# Antibody variants against ferrous iron transport protein A

The target is ferrous iron transport protein A from Alphaproteobacteria, or possibly one domain of it: MQTSCISVKQLFELVNIEIRMNITQLSKGDIARITDVTGTDAVVCAKLREIGFAEGDEVEIMHYGPLGRKPICVRLNHTLIALRPIEAQNIEVELLGGL

The starting antibody Fv, numbered sequentially along each chain, is: VH: QVQLQESGAELVRPGASVKLSCKASGYTSTEYIINWVKQRPGQGLEWIGNIIVGYGIANYNQKFKDKATLTVDKSSNTAYIQLSSPTSEDSAVYYCTRIENAITYWGQGTTLTVSA VL: DIQLTQSPALMSASPGEKVTMTCSASSSINKLYWYQQKPRSSPKPWIYLTRKLASGVPARFSGSGSGTSYSLTISSMEAEDAATYYCQQLQSPPFTFGGGTKLELK

This is the structural model for those sequences.
């Protein structure tokens, strides 16, 4: 037996992190759970958390704007929120299910 | 942007141990996985194993556990695969890969030729 | 170990034809990837997490499936789609690949 229980657990946890998407990678109708709000611009991330993007909450992609996929309209809980792609890339998600 | 730069092609004699490298750049995390994949000429892809950079923990496909040793130098973000007692069956292209935001990034591959 | 069986191993299609290839898993999985590889090149990410197209992949490609049965579909074959396609599971180690489907232009 070459793999310990600790080694296998650490591998699965990290794989699950690495296969997380951000909102810009979702398609219309995808449902996902927020896993982190993180990025290099702390001001943007703080504003996103102020709006209500928090770990554990679900989002659904409702539609994209006609020009350059802008804005990205998402449903966060019971609220529709428009995001620019540069904002959306800071919201990491785990894909759940779709229609 | 994640980039994986692999070492150059190698020509070795049977039995002469060889070590191939994969330098990761453009990364944002101190903990990530580097996978190694083998492809013999005209053949499919085989997962050799991976190493968790940051922890230094390697995981192997049982088929390769007596052939390959995976290591990492955290200070240079370079992962290594060492192949023991190479034979002609080890002649292949060796790729390193890394997943970020669900996307798989591939190195350019290192061709290993084991000759008489 | 989870084994992936790709079918068919070799197929041909004329321009405009619909192409479907399959990847079957020996046990249930939920993390399935597809890669495109052309001669003398590294594999490219093509479809990730069963149905998500990688950047730059034409919309004529789609992925579907669940459990043990997965497929890659090209709605209308184009000459540049001739390549070998590999599936890979990320459910549990060893993170195995399928044997590949070579798609040729007829």
């Amino acid at each position: 037996m070459q793999t310990s229980c600790i080694s296998v657990k650490q591998l699965f946890e990290l794989v699950n992190i690495e296969i997380r998407m951000n909102i810009t990678q979702l398609s219309k109708g995808d449902i996902a759970r927020i896993t982190d709000v993180t990025g290099t611009d702390a001001v943007v991330c703080a504003k996103l958390r102020e709006i209500g993007f928090a770990e554990g909450d679900e989002v659904e992609i409702m539609h994209y704007g006609p020009l350059g996929r802008k804005p990205i309209c998402v449903r966060l809980n019971h609220t529709l929120i428009a995001l620019r792609p540069i904002e959306a890339q800071n919201i990491e998600v785990e894909l759940l299910g779709g229609l | 942007q994640v980039q994986l730069q692999e070492s150059g092609a190698e020509l070795v004699r049977p039995g002469a141990s060889v070590k191939l490298s994969c330098k990761a750049s453009g990364y944002t995390s101190t903990e990530y996985i580097i996978n190694w994949v083998k492809q013999r000429p005209g053949q499919g892809l085989e997962w050799i194993g991976n190493i968790i950079v940051g922890y230094g923990i390697a995981n192997y496909n049982q088929k390769f556990k007596d052939k390959a040793t995976l290591t990492v130098d955290k200070s240079s973000n370079t992962a290594y695969i060492q192949l023991s007692s190479p034979t002609s069956e080890d002649s292949a292209v060796y790729y390193c890969t890394r997943i970020e935001n669900a996307i798989t990034y591939w190195g350019q591959g290192t061709t290993l030729t084991v000759s008489a | 170990d989870i084994q992936l069986t790709q079918s068919p191993a070799l197929m041909s299609a004329s321009p405009g034809e619909k192409v479907t290839m399959t990847c079957s898993a020996s046990s249930s999985i939920n993390k399935l990837y597809w890669y495109q590889q052309k001669p003398r090149s590294s594999p490219k990410p093509w479809i990730y997490l069963t149905r998500k197209l990688a950047s730059g992949v034409p919309a004529r490609f789609s992925g579907s499936g669940s459990g043990t049965s997965y497929s890659l579909t090209i709605s209308s074959m184009e000459a540049e789609d001739a390549a070998t396609y590999y599936c890979q599971q990320l459910q549990s180690p060893p993170f195995t690949f399928g044997g590949g489907t070579k798609l040729e232009l007829k």

All structures and binding outcomes here are computed predictions, not measurements.

## Heavy-chain I33A + light-chain K31Y

Should we expect these changes to boost binding?

Result: No, expect a steep decline. Heavy-chain Ile33 packs against the target's helical Leu11, Leu14, Val15 and Glu18, while light-chain Lys31 rests on target Ile19. The variant cannot be placed reliably. Alanine may leave a cavity, or tyrosine may crowd Ile19.

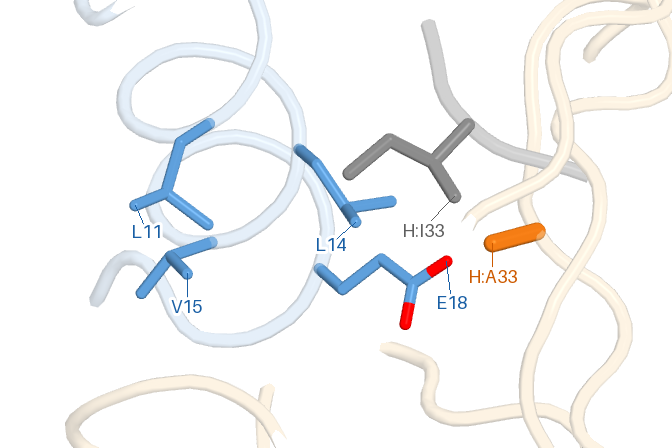
Heavy-chain I33A near target Leu11, Leu14, Val15 and Glu18, with the old side chain gray, the new one orange and target residues blue. Dashes in these pictures mark polar contacts in a single prediction; only those that persist from model to model count as bonds in the text.

## Heavy-chain I33L + N50S

Is this variant predicted to bind less well than the current lead, still the starting design?

Result: Yes, much less well. Leucine keeps heavy-chain position 33 hydrophobic but branches differently, so it may fit the helix poorly. Heavy-chain Asn50 only grazes target Leu11, though its replacement could also explain why no dependable pose emerges.

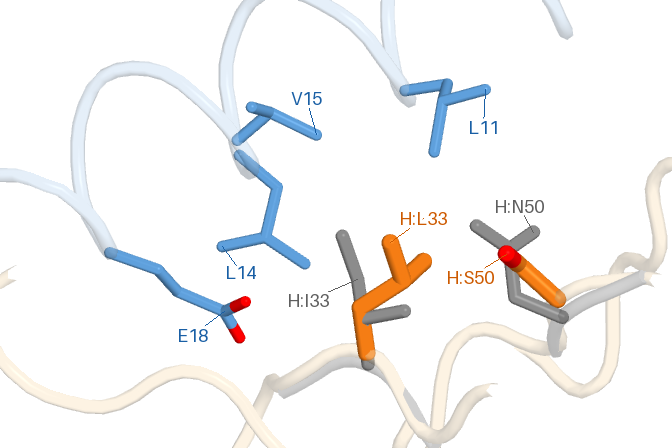
Heavy-chain I33L + N50S, overlaid on the earlier pose, near target Leu11, Leu14, Val15 and Glu18.

## Light-chain R51S + F95Y

Would these changes be a predicted step backward?

Result: Yes, modelled binding worsens sharply. Light-chain Arg51 forms a salt bridge with target Asp30, and light-chain Phe95 lies against target Leu11 and Val15. Serine cannot keep that bridge, and tyrosine may push a hydroxyl into nonpolar surroundings. The variant's placement is uncertain.

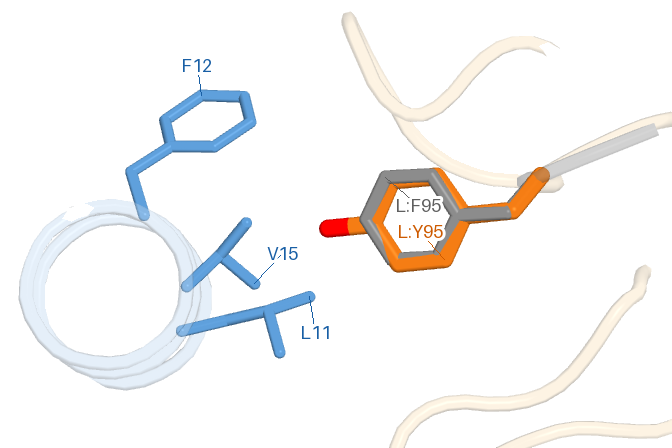
Light-chain F95Y, overlaid on the earlier pose, near target Leu11, Phe12 and Val15.

## Light-chain K52R + S92T

How do these changes affect computed affinity?

Result: It falls greatly. Light-chain Lys52 packs on target Met21, hydrogen-bonds to Ser27 and the Gln25 backbone, and pairs with Asp30. Arginine keeps the charge, but its broad, flat tip may not suit this network. Threonine also enlarges light-chain Ser92 beside target Phe12. No convincing complex results.

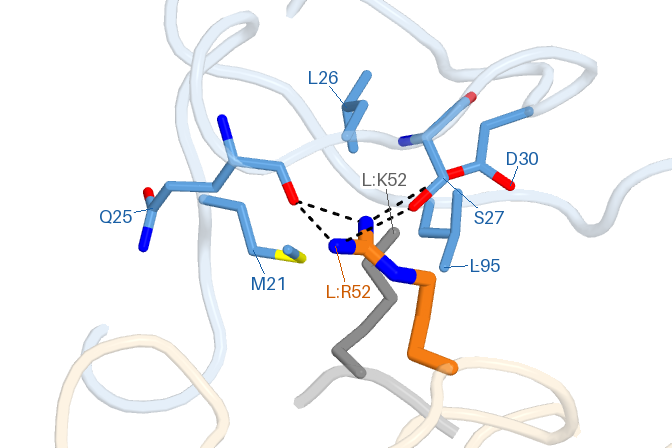
Light-chain K52R near target Met21, Gln25, Ser27 and Asp30.

## Heavy-chain A58I + light-chain Y48P

Do these changes leave predicted affinity intact?

Result: No, it drops steeply. Light-chain Tyr48, a framework residue, packs on target Met21 and hydrogen-bonds to Gln25. Proline lacks its aromatic ring and hydroxyl and could distort the backbone. Heavy-chain Ala58 merely brushes target Ser7, but with no trustworthy pose, neither change can be cleared.

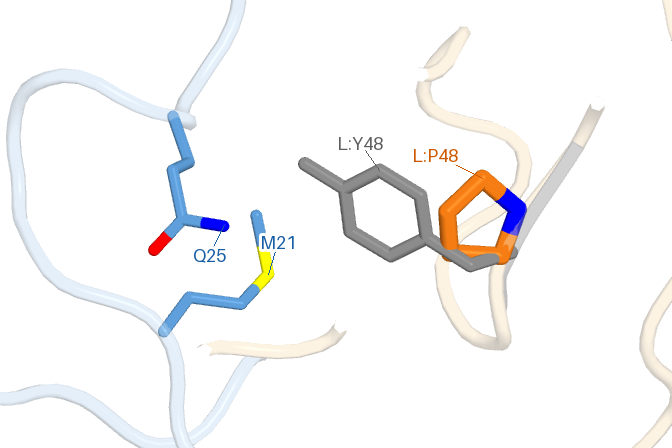
Light-chain Y48P, overlaid on the earlier pose, near target Met21 and Gln25.

## Heavy-chain E31A + light-chain L49F

Should we expect stronger binding here?

Result: No, expect much weaker binding. Light-chain Leu49 nestles against target Ile19 and Met21, where a rigid aromatic ring may be too large. Heavy-chain Glu31 has only slight contact with target Leu14. The variant finds no clear binding position.

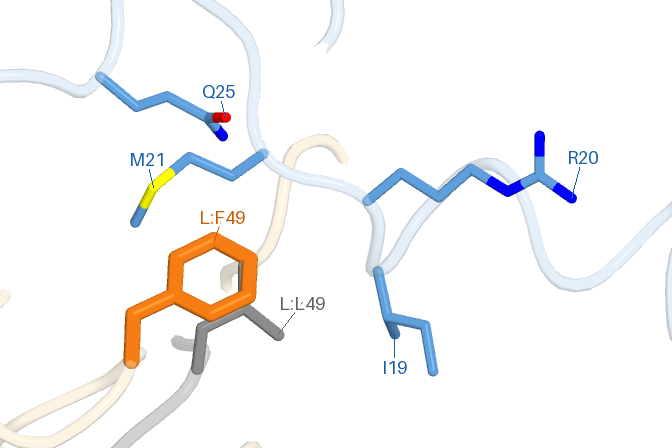
Light-chain L49F near target Ile19, Arg20, Met21 and Gln25.

## Heavy-chain N50E + light-chain Y33I

Is this variant predicted to bind less well than the current lead?

Result: Yes, far less well. Heavy-chain Asn50 and light-chain Tyr33 only skim target Leu11 and Ile19, respectively, so their contacts do not explain the unresolved pose. A new charge near Leu11 may be costly, or these residues may support neighbouring loops.

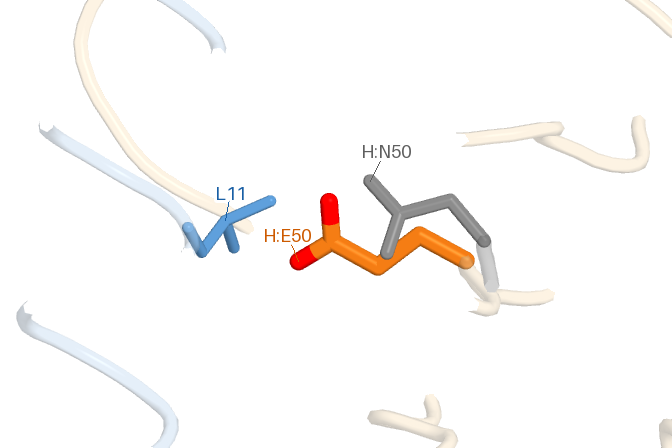
Heavy-chain N50E, overlaid on the earlier pose, near target Leu11.

## Heavy-chain N101L + light-chain P93F

Would this pair set predicted binding back?

Result: Yes, a long way. Heavy-chain Asn101 hydrogen-bonds through its backbone to target Glu18 and Gln25, and through its side chain to the Arg20 backbone. Leucine cannot make the last bond. Phenylalanine may also overfill the space light-chain Pro93 occupies against target Leu11 and Phe12. The modelled complex is unreliable.

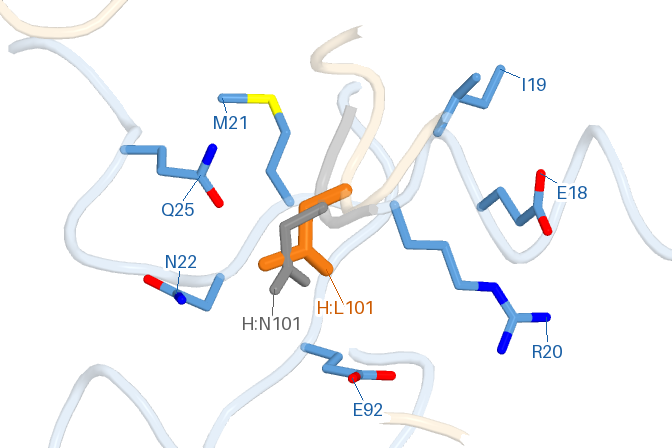
Heavy-chain N101L, overlaid on the earlier pose, near target Glu18, Arg20 and Gln25.

## Light-chain R51T + K52Y

What do these changes do to computed affinity?

Result: It increases, and this variant becomes the current lead. Both salt bridges to target Asp30 disappear, and light-chain Thr51 makes no lasting target contact. Light-chain Tyr52 gives up lysine's bonds to target Gln25 and Ser27, but keeps Met21, reaches Leu95 and hydrogen-bonds to Asp30.

A ring with a polar tip plausibly suits this mixed surface, although the changes are not tested separately. Since Arg51 is dispensable here, F95Y becomes the likelier problem in the earlier pair.

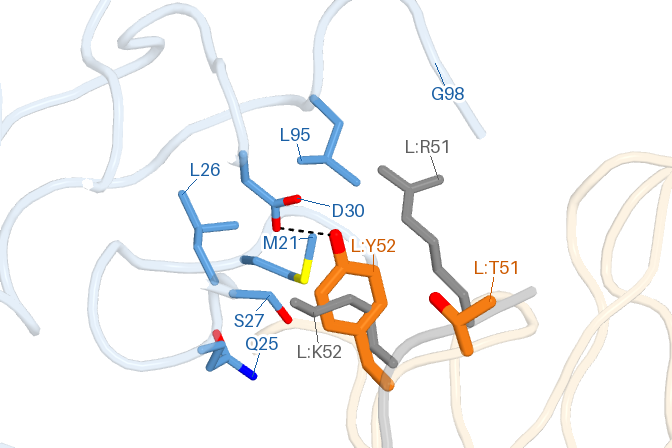
Light-chain R51T + K52Y near target Met21, Gln25, Ser27, Asp30 and Leu95.

## Heavy-chain Y55T + I57N

Does the current lead's predicted affinity survive these changes?

Result: No, it drops sharply. Heavy-chain Ile57 packs on target Ser7, and heavy-chain Tyr55 lightly touches Gln10. Smaller or more polar replacements may cover this end of the helix poorly, but the variant's pose is too uncertain to tell.

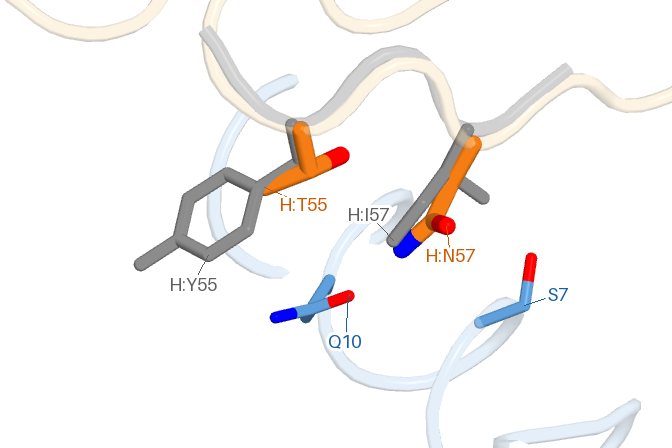
Heavy-chain Y55T + I57N, overlaid on the earlier pose, near target Ser7 and Gln10.

## Heavy-chain I99R + light-chain Y52R

Should we expect two arginines to boost binding?

Result: No, expect a large decline. Heavy-chain Ile99 packs on target Glu18, and light-chain Tyr52 bonds to Asp30. Arginines could pair with these acids, yet no credible pose appears. Lost packing may outweigh any attraction between charges.

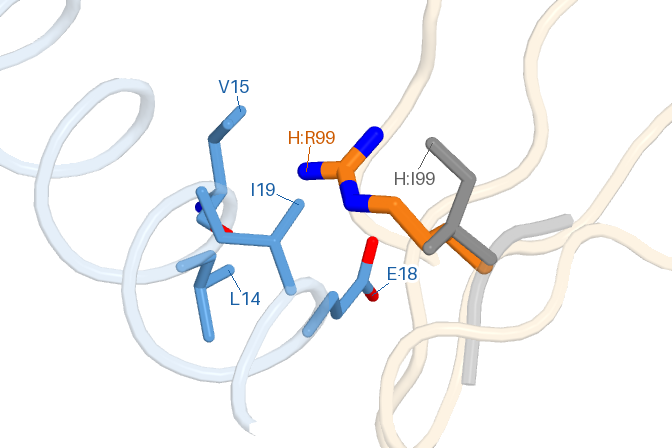
Heavy-chain I99R, overlaid on the earlier pose, near target Leu14, Val15, Glu18 and Ile19.

## Heavy-chain E100Y + light-chain Y52K

Is this variant predicted to bind less well than the current lead?

Result: Yes, by a wide margin, and its placement is doubtful. Heavy-chain Glu100 scarcely meets target Glu18. Restoring light-chain Lys52 removes the ring against target Met21 and Leu95. Lysine serves in the starting design, but perhaps needs light-chain Arg51 beside it.

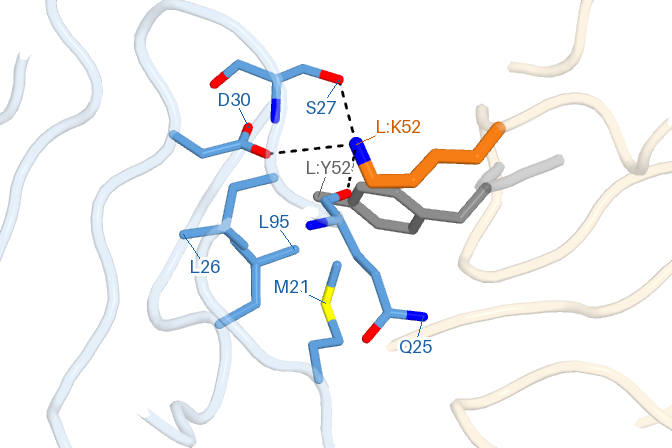
Light-chain Y52K near target Met21, Asp30 and Leu95.

## Light-chain Y33N + Y52E

Would these changes be a predicted step backward?

Result: Yes, a large one. Light-chain Glu52 would put a negative charge near target Asp30 and sacrifice aromatic packing. Light-chain Asn33 removes another ring at the edge of target Ile19. Either could account for the unsettled pose.

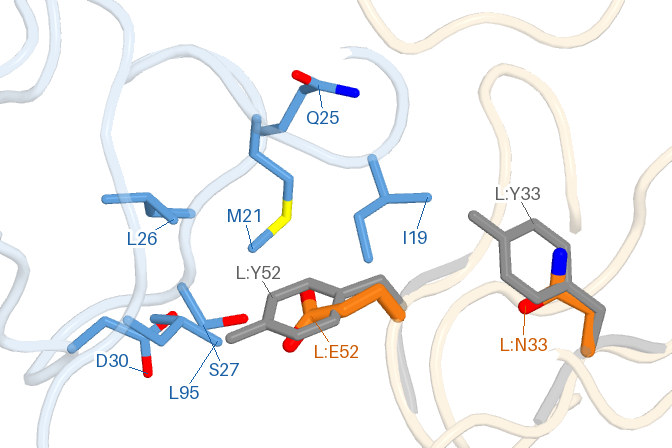
Light-chain Y33N + Y52E, overlaid on the earlier pose, near target Ile19, Met21, Asp30 and Leu95.

## Heavy-chain N59S + light-chain Q91K

How does computed affinity respond to this pair?

Result: It decreases greatly, with no reliable placement. Heavy-chain Asn59 hydrogen-bonds to target Ser7 and packs on Leu11, and serine may be too short for both. Light-chain Gln91 grazes target Phe12, a nonpolar neighbour that offers lysine no opposite charge.

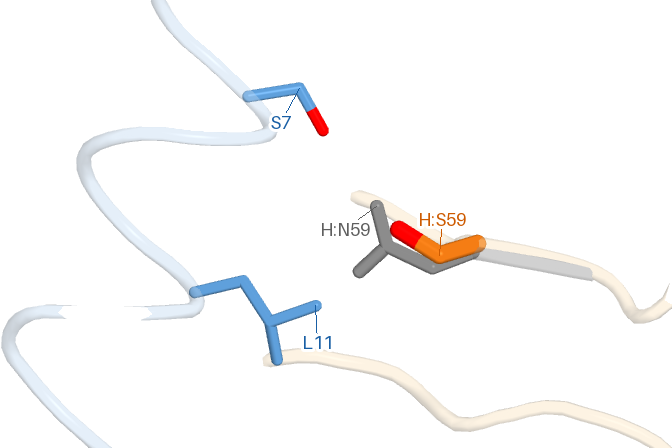
Heavy-chain N59S, overlaid on the earlier pose, near target Ser7 and Leu11.

## Heavy-chain I33T + light-chain Y52H

Do these changes preserve predicted affinity?

Result: No, it falls steeply. Threonine keeps the branching of heavy-chain Ile33 but offers less hydrophobic surface to target Leu14 and Val15. Histidine may be too short to span target Met21, Leu95 and Asp30 as light-chain Tyr52 does. No well-defined complex is predicted.

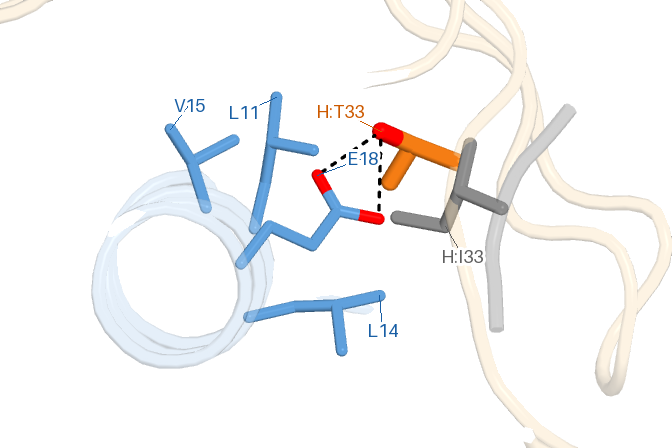
Heavy-chain I33T near target Leu11, Leu14, Val15 and Glu18.

## Heavy-chain Y55W + light-chain L49I

Should we expect these changes to strengthen binding?

Result: No, a severe decline is likely. Tryptophan adds bulk where heavy-chain Tyr55 brushes target Gln10, and isoleucine reshapes light-chain Leu49 against target Met21. The pose is ambiguous, and the old contacts do not show why such conservative changes cost so much.

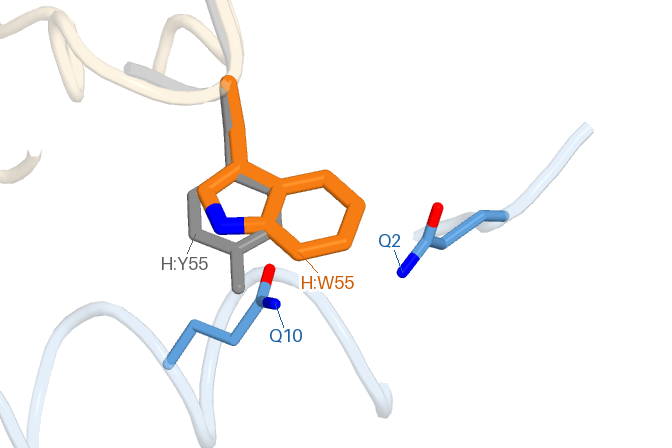
Heavy-chain Y55W, overlaid on the earlier pose, near target Gln2 and Gln10.

## Heavy-chain E100Y + light-chain K31I

Is this variant predicted to bind less well than the current lead?

Result: No, it is predicted to bind better and takes the lead. Light-chain Ile31 packs on target Ile19 as lysine did, without the charge, and light-chain Leu49 regains contact with Ile19. Heavy-chain Tyr100 only grazes target Glu18 and Glu92, but removing glutamate may ease repulsion.

Either change could contribute. Because E100Y is tolerated here, Y52K probably caused the decline when those two were paired.

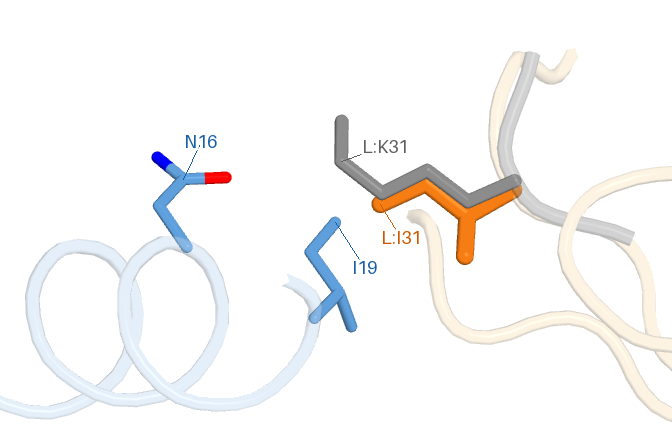
Light-chain K31I near target Asn16 and Ile19.

## What the target wants from a binder

The best design carries heavy-chain E100Y and light-chain K31I + R51T + K52Y. It is predicted to bind better than the starting design, with moderate confidence in its interface.

Its sequence is: VH: QVQLQESGAELVRPGASVKLSCKASGYTSTEYIINWVKQRPGQGLEWIGNIIVGYGIANYNQKFKDKATLTVDKSSNTAYIQLSSPTSEDSAVYYCTRIYNAITYWGQGTTLTVSA VL: DIQLTQSPALMSASPGEKVTMTCSASSSINILYWYQQKPRSSPKPWIYLTTYLASGVPARFSGSGSGTSYSLTISSMEAEDAATYYCQQLQSPPFTFGGGTKLELK

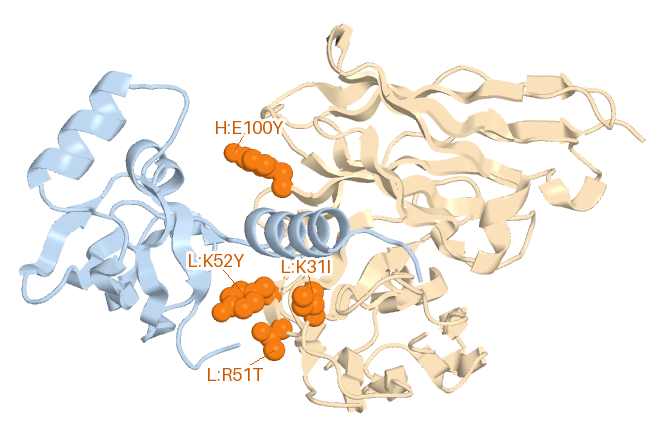
The final complex, with the target pale blue, the binder pale orange and side chains that differ from the start as orange spheres.

Because all changes come in pairs, individual preferences remain inferences. The predictions favor close-fitting nonpolar side chains along the target's helical Leu11, Phe12, Leu14 and Val15, supplied by heavy-chain Ile33 and Ile52 and light-chain Pro93 and Phe95. Heavy-chain Tyr55 and Ile57 cover target Gln10 and Ser7.

Around target Glu18, they favor packing from heavy-chain Ile99 and backbone hydrogen bonds from Ile33, Asn101 and Ala102, with Asn101's amide reaching the target's Arg20 backbone. Target Ile19 and Met21 suit aliphatic light-chain Ile31 and Leu49. Light-chain Tyr48 and Tyr52, the latter alongside Thr51, combine ring packing on Met21 with hydrogen bonds to target Gln25 and Asp30, respectively.

The predictions argue against shrinking or reshaping heavy-chain Ile33, replacing light-chain Leu49 or Tyr52, and trading packing for charge simply because a target acid is nearby. Even conservative changes and lightly contacting positions appear in variants with large predicted losses.